The target was a DUF222 domain-containing protein from Microbacteriaceae.

Target sequence: MDDAGGTAGGDACEQLARVAERLAERTDEPHRFLRGLAWNCAGIRLDPRGLLDLARGGRNRFRGGGFRSEFDDGTTGQVRHFTGIAVAPVLIGESATRWAMRTVLRDPETSADHRLSIAALEFSAALREARIHPADAGAWIREHLATRAR

Starting minibinder: NEEDAEEFFEQILELLDWVDNGGEDSDKEYKEFSIDDDVEYDDELSPEEIAFIELLKKMKEAGYSLEDFAIAYALFMIENAGEDDDDQ

A model of the two together, with the target as the first chain:
């Protein structure tokens, strides 16, 4: 049985993976997939207002839990953070995304948020360059982001 | 980097054009990509979005550089980061 519809909180990383799986049933195009993921997980709108939503950091639709300790600083915004950074290359380009990470966000390289940002950029690039497909995204999320105690 | 700067500027222009055209209907796209059937998207611009769009229009009219647009966007990010957490 699919638990995604009944989950109010708890394992946000698993919720992210399940949204990715359901989106993969609707599109196999990486840009549309990333836009859909950010819309569903962070409220970054599909129309041009998404540019503004990205700047504001999106909405915290799935509150923390289930992420590996290297991505978990005790706050609850990991899904929003991950999906926002992952879609940013689609909206403003990868170079501008990295620039904003260095100059606006300025997360320390040893921080959980920085490590999560790097993972999001890797996920985004893998999809945009077809090294993984939308159908593989849920598995990628579980393998790379989810706590190892499975 | 210069290709990414042009892509960013094109997104700015698309936003301004979208506003000028009265915000074209996107209902089919939202229905197709919304996983939850009860997810509602907002068709209106917030006061903060309106203010920023007006700034961008003035900058475009005045012939500001791509770097200036990137700075304005970065300032918008700084001023508005984290507000959704407080609202949630």
């Amino acid at each position: 049985m699919d638990d995604a519809g009944g989950t109010a909180g708890g394992d946000a990383c698993e919720q992210l993976a399940r949204v990715a799986e359901r989106l993969a049933e609707r599109t196999d195009e990486p840009h549309r997939f990333l836009r859909g993921l950010a819309w569903n997980c962070a409220g970054i709108r599909l129309d041009p207002r998404g540019l503004l939503d990205l700047a504001r950091g999106g909405r915290n639709r799935f509150r923390g839990g289930g992420f590996r300790s290297e991505f978990d600083d005790g706050t609850t915004g990991q899904v929003r953070h991950f999906t926002g950074i992952a879609v940013a290359p689609v909206l403003i380009g990868e170079s501008a995304t990295r620039w904003a990470m260095r100059t606006v966000l300025r997360d320390p390289e040893t921080s959980a948020d920085h490590r999560l940002s790097i993972a999001a950029l890797e996920f985004s690039a893998a999809l945009r360059e077809a090294r993984i497909h939308p159908a593989d995204a849920g598995a990628w999320i579980r393998e790379h982001l989810a706590t190892r105690a499975r | 980097n210069e290709e990414d700067a042009e892509e960013f500027f094109e997104q700015i222009l698309e936003l301004l054009d979208w506003v000028d055209n009265g915000g074209e209907d996107s209902d089919k796209e939202y229905k197709e990509f919304s996983i939850d059937d009860d997810v509602e998207y907002d068709d209106e611009l917030s006061p903060e979005e309106i203010a920023f769009i007006e700034l961008l229009k003035k900058m475009k009219e005045a012939g500001y550089s791509l770097e200036d647009f990137a700075i304005a966007y970065a300032l918008f990010m700084i001023e508005n980061a984290g507000e959704d957490d407080d609202d949630q």

All structures and changes in binding described here were predicted by computer, and none was measured.

## Mutant 1: E7A/E49D

E7A/E49D left predicted binding about the same, so the starting design remained the incumbent. In binder helix 3, the shorter Asp49 still lay against target Leu52 but formed its salt bridge with target Arg56 instead of Arg45, perhaps an even trade. In helix 1, Glu7 had only grazed the target, so alanine gave up little.

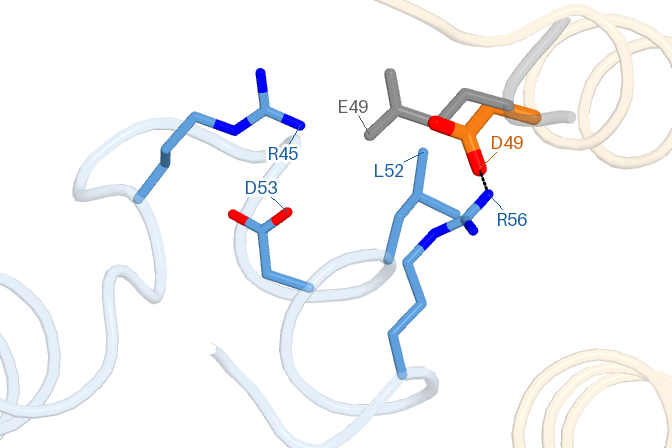
E49D, with the old side chain gray, the new one orange, and target Arg45, Leu52, Asp53 and Arg56 blue. Only one of the repeated predictions is pictured each time, with dashes for its possible hydrogen bonds; only those that persist from model to model count as bonds in the text.

## Mutant 2: E49D/G82Y

Predicted binding was essentially unchanged by E49D/G82Y, and neither mutation was kept. Binder Asp49 repeated its switch from target Arg45 to Arg56. In the binder's tail, Gly82 had brushed target Arg56, while the much larger tyrosine found no lasting partner.

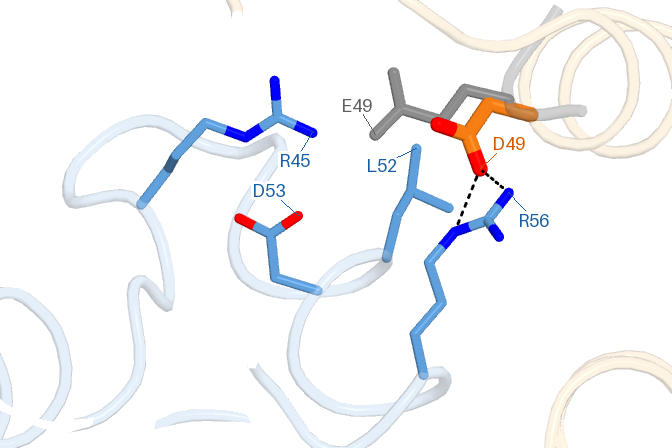
E49D beside target Arg45, Leu52, Asp53 and Arg56.

## Mutant 3: D36Q/V39F

D36Q/V39F made no appreciable difference to predicted binding, and the incumbent stood. Both positions lay in the binder's long loop after helix 2. Phe39 rested on target Trp39 as valine had, without reaching new partners, and Gln36 stayed at the fringe of the interface like the aspartate before it.

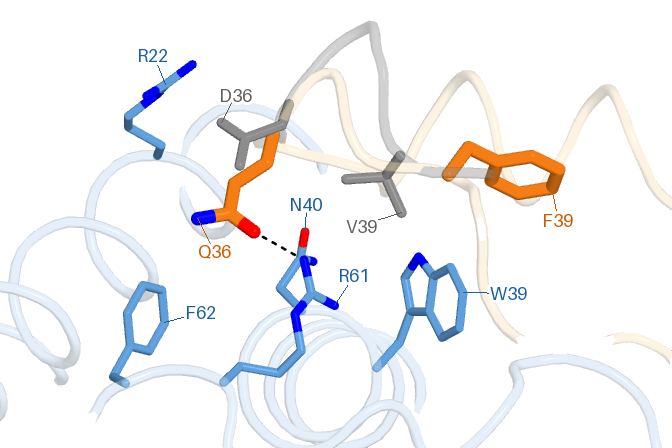
V39F and D36Q near target Arg22, Trp39, Asn40, Arg61 and Phe62.

## Mutant 4: Y30N/L45F

Y30N/L45F was predicted to improve binding and became the incumbent. In binder helix 2, Asn30 preserved tyrosine's hydrogen bonds to target Asp47 and the Leu46 backbone, though not to the Asp47 backbone. It also met target Arg45 and bonded through its own backbone to target Trp39. In the long loop, Phe45 spanned target Arg49 and Leu52, where leucine had reached only Arg49. Nearby, binder Asp27 gained a salt bridge to that arginine. Either mutation could have supplied the benefit.

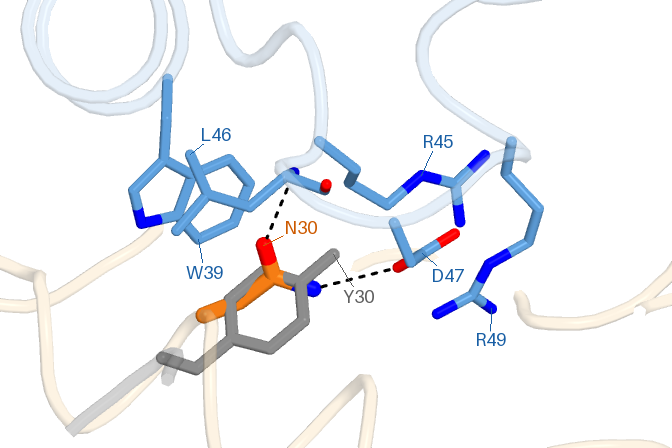
Y30N among target Trp39, Arg45, Leu46, Asp47 and Arg49.

## Mutant 5: F8I/V39I

With F8I/V39I, predicted binding was stronger, and both mutations were carried forward. The incumbent's Val39 had merely skimmed target Arg61, whereas isoleucine, one carbon larger, nestled against target Trp39, Asn40 and Arg61. In helix 1, Ile8 retained phenylalanine's contact with target Ile92, and binder Asp4 settled more closely on target Ser95 and Ala96. A better fit at either site might explain the gain.

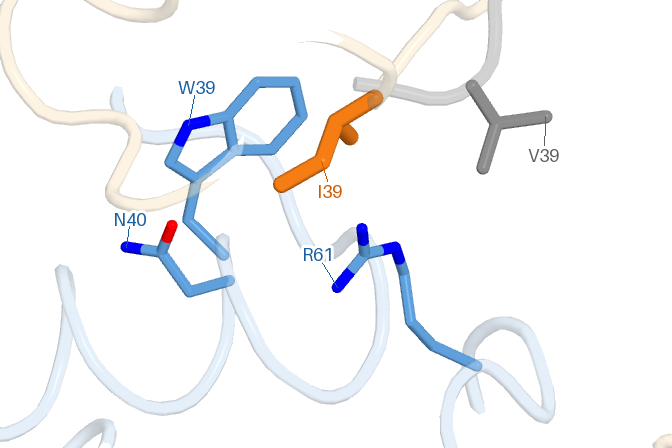
V39I beside target Trp39, Asn40 and Arg61.

## Mutant 6: I8W/N30L/I35M

Predicted binding was far weaker for I8W/N30L/I35M, which was discarded. Binder Leu30, lacking a polar side chain, lost asparagine's hydrogen bonds to target Trp39, Leu46 and Asp47. In the long loop, Met35 left isoleucine's partners Leu23 and Arg26 for target Arg18 and Val19. The bulky Trp8 still touched target Ile92, but the binder as a whole shifted. The missing hydrogen bonds were a plausible cause, although no mutation was tested alone.

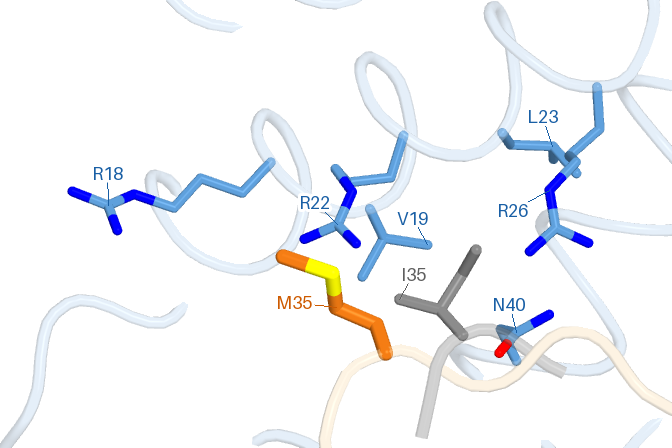
I35M with target Arg18, Val19, Arg22, Leu23, Arg26 and Asn40.

## Mutant 7: F45M/E83N

F45M/E83N was predicted to impair binding and was dropped. The ring of binder Phe45 had covered target Arg49 and Leu52, but flexible methionine scarcely reached Arg49. In the tail, Asn83 gave up only glutamate's faint contacts with target Arg56 and Arg80, which made loss of the ring the likelier explanation.

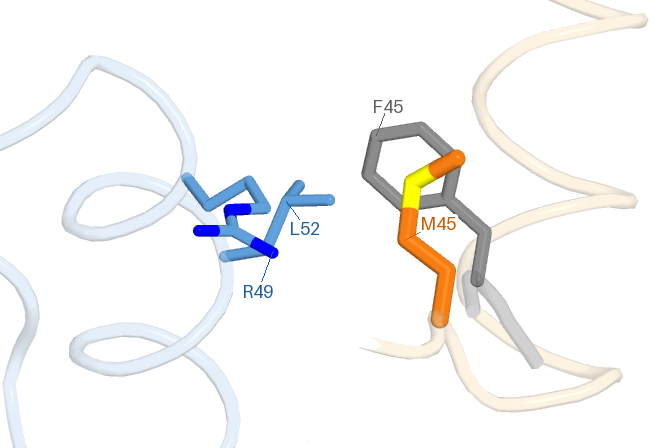
F45M next to target Arg49 and Leu52.

## Mutant 8: D4E/L15V

The helix 1 pair D4E/L15V weakened predicted binding, leaving the incumbent in place. Binder Asp4 had hydrogen-bonded to target Ser95 and Ala96; the longer glutamate touched both but lost the bonds. Val15 kept leucine's contact with target Pro48 while exchanging target Leu52 for Leu51. Both mutations were chemically conservative, yet each altered the local fit, and either could have mattered.

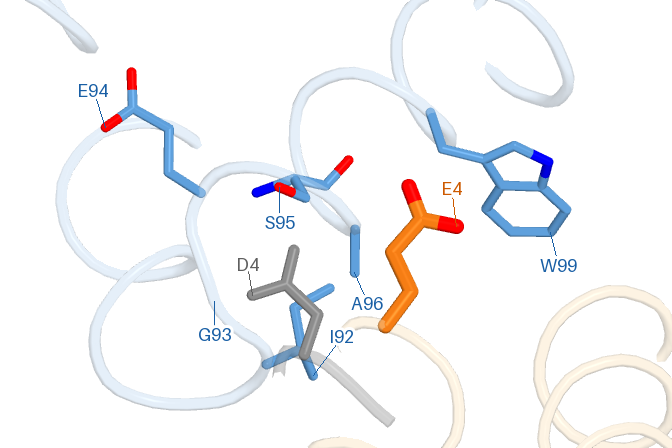
D4E near target Gly93, Ser95, Ala96 and Trp99.

## Mutant 9: I35V/N80H

I35V/N80H was predicted to be roughly neutral for binding and was not adopted. Binder Val35, branched like isoleucine, stayed against target Arg22 and Leu23 and kept its backbone hydrogen bond to target Asn40, while trading Arg26 for Val19. In helix 4, His80 was as loosely associated with target Ala55 and Arg56 as asparagine had been.

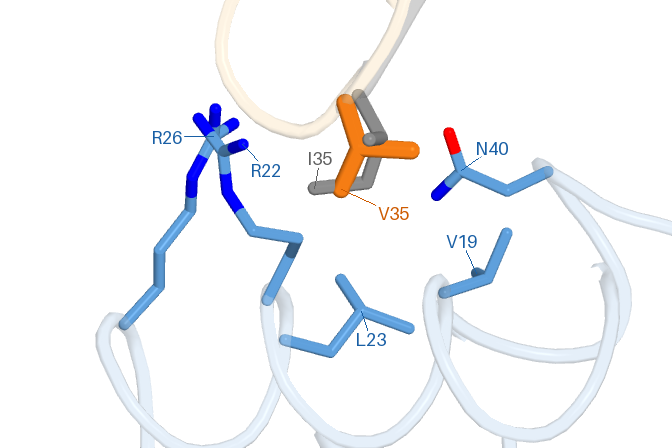
I35V among target Val19, Arg22, Leu23, Arg26 and Asn40.

## Mutant 10: I12T/F33Y/I53Y

I12T/F33Y/I53Y was predicted to impair binding severely and was rejected. In binder helix 2, Phe33 had sat among target Leu23, Arg26, Thr27, Arg32, Gly36 and Leu46. Tyrosine added a hydrogen bond to Arg32 but lost Arg26 and Gly36. Binder Ile12 and Ile53 had hardly engaged the target, and their replacements did no more. These contacts did not fully explain so large a drop; a poorly accommodated hydroxyl or disturbed packing within the binder might have contributed.

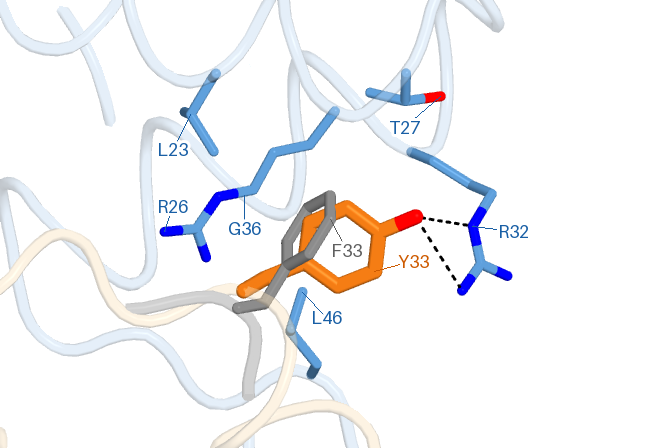
F33Y with target Leu23, Arg26, Thr27, Arg32, Gly36 and Leu46.

## Mutant 11: D36E/E40D/A81P

Predicted binding held steady with D36E/E40D/A81P, so the incumbent was retained. All three binder positions had been peripheral. Glu36 now formed a salt bridge with target Arg22, the Asp40 backbone bonded to target Arg59, and Pro81 stayed marginal. Elsewhere, binder Phe33 and Met77 lost contact with target Arg32 and Ala100, respectively, possibly offsetting the new polar interactions.

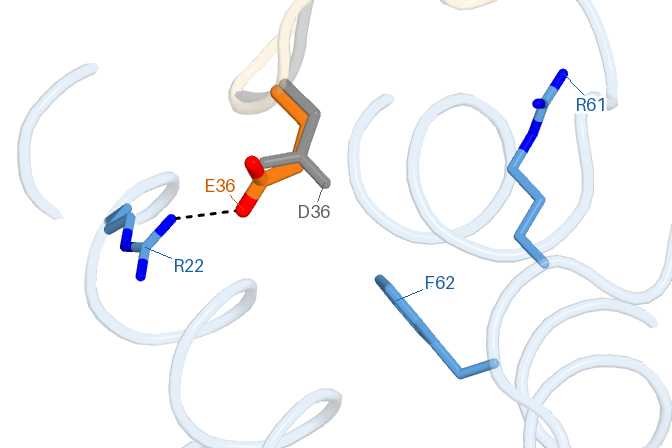
D36E near target Arg22, Arg61 and Phe62.

## Mutant 12: E14F/D27Q

E14F/D27Q gave weaker predicted binding and was set aside. In binder helix 1, Phe14 simply took over glutamate's contact with target Pro48. In helix 2, neutral Gln27 could not maintain aspartate's salt bridge to target Arg49. Losing that charge pair may have been costly, though binder Phe45 also slipped off target Leu52.

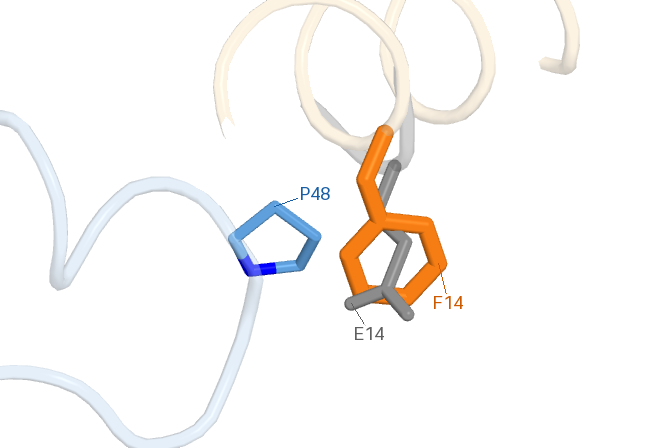
E14F beside target Pro48.

## Mutant 13: D27Y/Y73V

For D27Y/Y73V, predicted binding was much weaker, and the incumbent stayed. In binder helix 4, Tyr73 had pressed against target Leu51, Ala55 and Ile92 while hydrogen-bonding to the target backbone. Valine, short and without a hydroxyl, did neither. Tyr27 touched target Asp47 but forfeited the Arg49 salt bridge. Mutant 12 had lost the same bridge at less cost, which suggested, without proving, an important role for Tyr73.

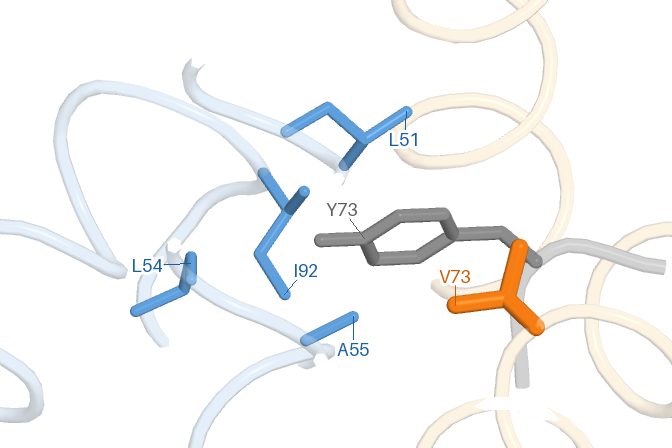
Y73V with target Leu51, Leu54, Ala55 and Ile92.

## Mutant 14: E44K/A81R

E44K/A81R strengthened predicted binding and became the new incumbent. Just beyond binder helix 4, Ala81 had only grazed the target, whereas the long arginine reached target Leu105. Arginine's hydrocarbon stem can pack against such nonpolar residues despite its charged tip. Neither glutamate nor lysine at loop position 44 made a stable target contact, although the charge reversal could have acted indirectly.

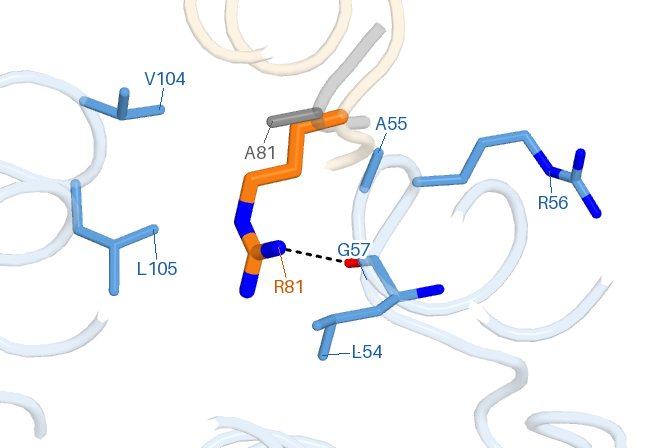
A81R near target Ala55, Arg56, Val104 and Leu105.

## Mutant 15: E7V/F52M

E7V/F52M was predicted to impair binding and was not kept. Binder Val7 rested on target Ile92, as Glu7 did in the incumbent. In helix 3, Met52 largely lost phenylalanine's contact with target Leu52, and binder Phe45 lost that partner too, although Ile53 moved onto it. As in mutant 7, the result suggested that methionine substituted poorly for an aromatic ring on this patch.

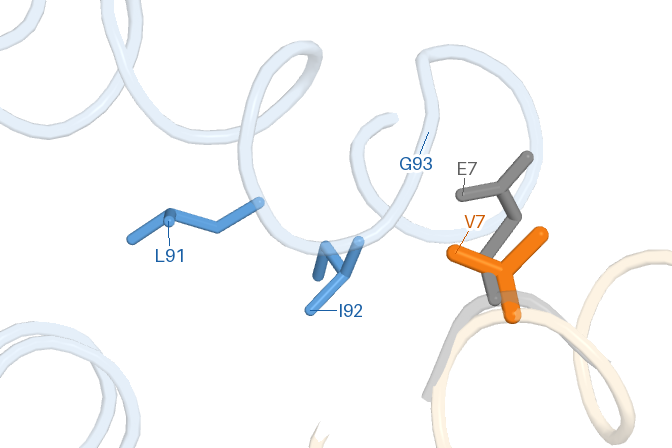
E7V beside target Leu91, Ile92 and Gly93.

## Mutant 16: E7Y/R81K/E83M

Predicted binding was weaker with E7Y/R81K/E83M, so all three were dropped. Binder Tyr7 extended from target Ile92 to Leu91 and Gly93, and Lys81 touched target Val104 as well as Leu105. Met83 lacked even glutamate's slight contact with target Arg80. These local changes did not explain the outcome, but losses elsewhere might have: binder Ile8 left target Ala96, and binder Asp38 lost its salt bridge to target Arg61.

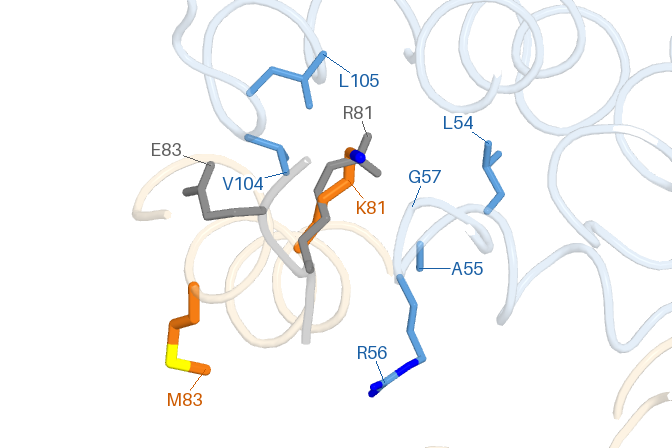
R81K and E83M with target Ala55, Arg56, Val104 and Leu105.

## Mutant 17: D36F/I39M

D36F/I39M had little effect on predicted binding and was not carried forward. Binder Asp36, by now paired with target Arg22, gave way to a ring lying against target Val19, Arg61 and Phe62. Met39 kept isoleucine's contacts with target Trp39 and Asn40 but not Arg61. The gains and losses apparently balanced.

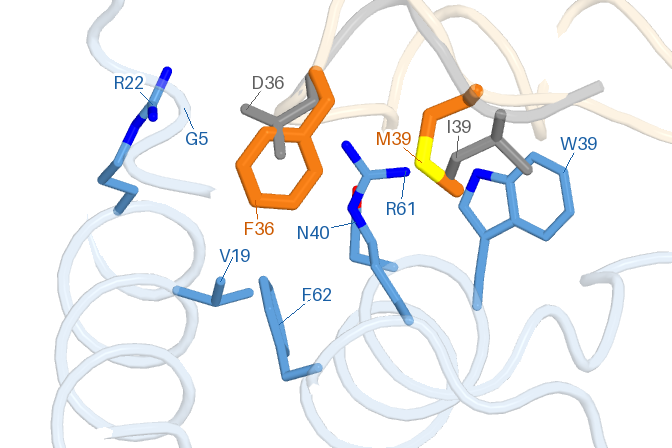
D36F and I39M among target Val19, Arg22, Trp39, Asn40, Arg61 and Phe62.

## Mutant 18: D4H/I53L/E83Y

D4H/I53L/E83Y was predicted to improve binding, and all three mutations were kept. Binder His4 lost aspartate's hydrogen bond to the target Ala96 backbone but added Trp99 to its contacts with Ser95 and Ala96. Tyr83 lay against target Arg56 and Gly58, where glutamate had only brushed Arg80. Leu53 gave up a faint contact with target Leu52. The new ring contacts offered the most direct explanation, though their contributions could not be separated.

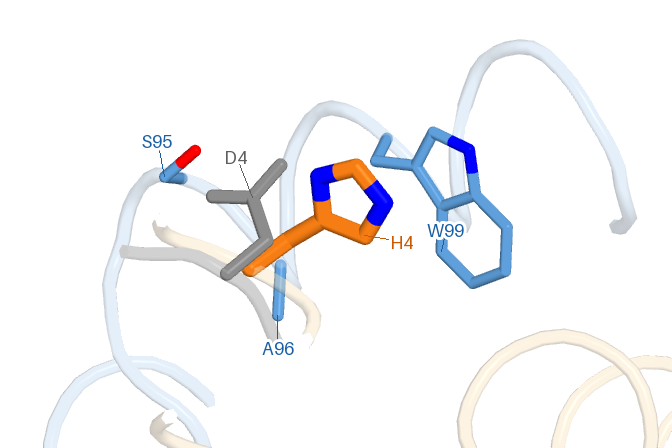
D4H beside target Ser95, Ala96 and Trp99.

## The resulting design

Mutant 18 was the best design overall, with far stronger predicted binding than the start. It carried D4H/F8I/Y30N/V39I/E44K/L45F/I53L/A81R/E83Y.

Final sequence: NEEHAEEIFEQILELLDWVDNGGEDSDKENKEFSIDDDIEYDDKFSPEEIAFLELLKKMKEAGYSLEDFAIAYALFMIENRGYDDDDQ

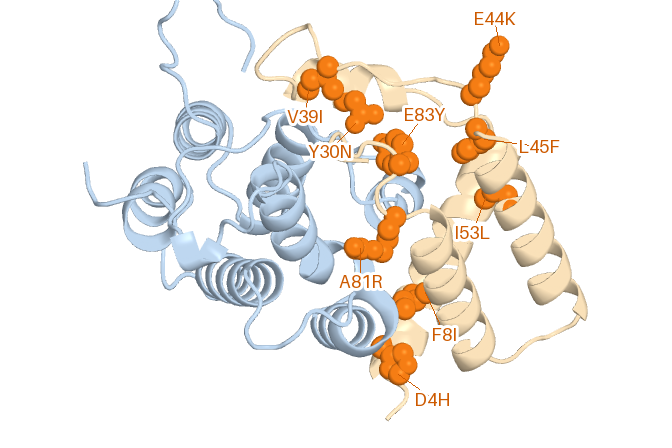
The final complex, with the target pale blue, the binder pale orange, and side chains that differ from the start as orange spheres.

## What the target wanted from a binder

Because mutations always came in groups, preferences at single positions remained inferences. Around target Arg49, Leu51, Leu52 and Ala55, the predictions favored aromatic binder residues: phenylalanine at 45 and 52, and tyrosine at 73, which combined packing with backbone hydrogen bonding.

Along binder helix 2 and the long loop, they favored aspartate at 27 to pair with target Arg49, a hydrogen-bonding asparagine at 30 against target Leu46 and Asp47, and phenylalanine at 33 near target Leu23. Branched nonpolar residues suited the stretch beside target Asn40, with isoleucine or valine at 35 and isoleucine at 39. Toward the binder's ends, the favored designs had His4 and Ile8 near target Trp99, Arg81 reaching target Leu105, and Tyr83 on target Arg56.

Binder positions 36 and 49 tolerated change without predicted benefit. The predictions argued against replacing the rings at 45 or 52 with methionine, shrinking Tyr73, removing the charge at 27, or putting a nonpolar side chain at 30.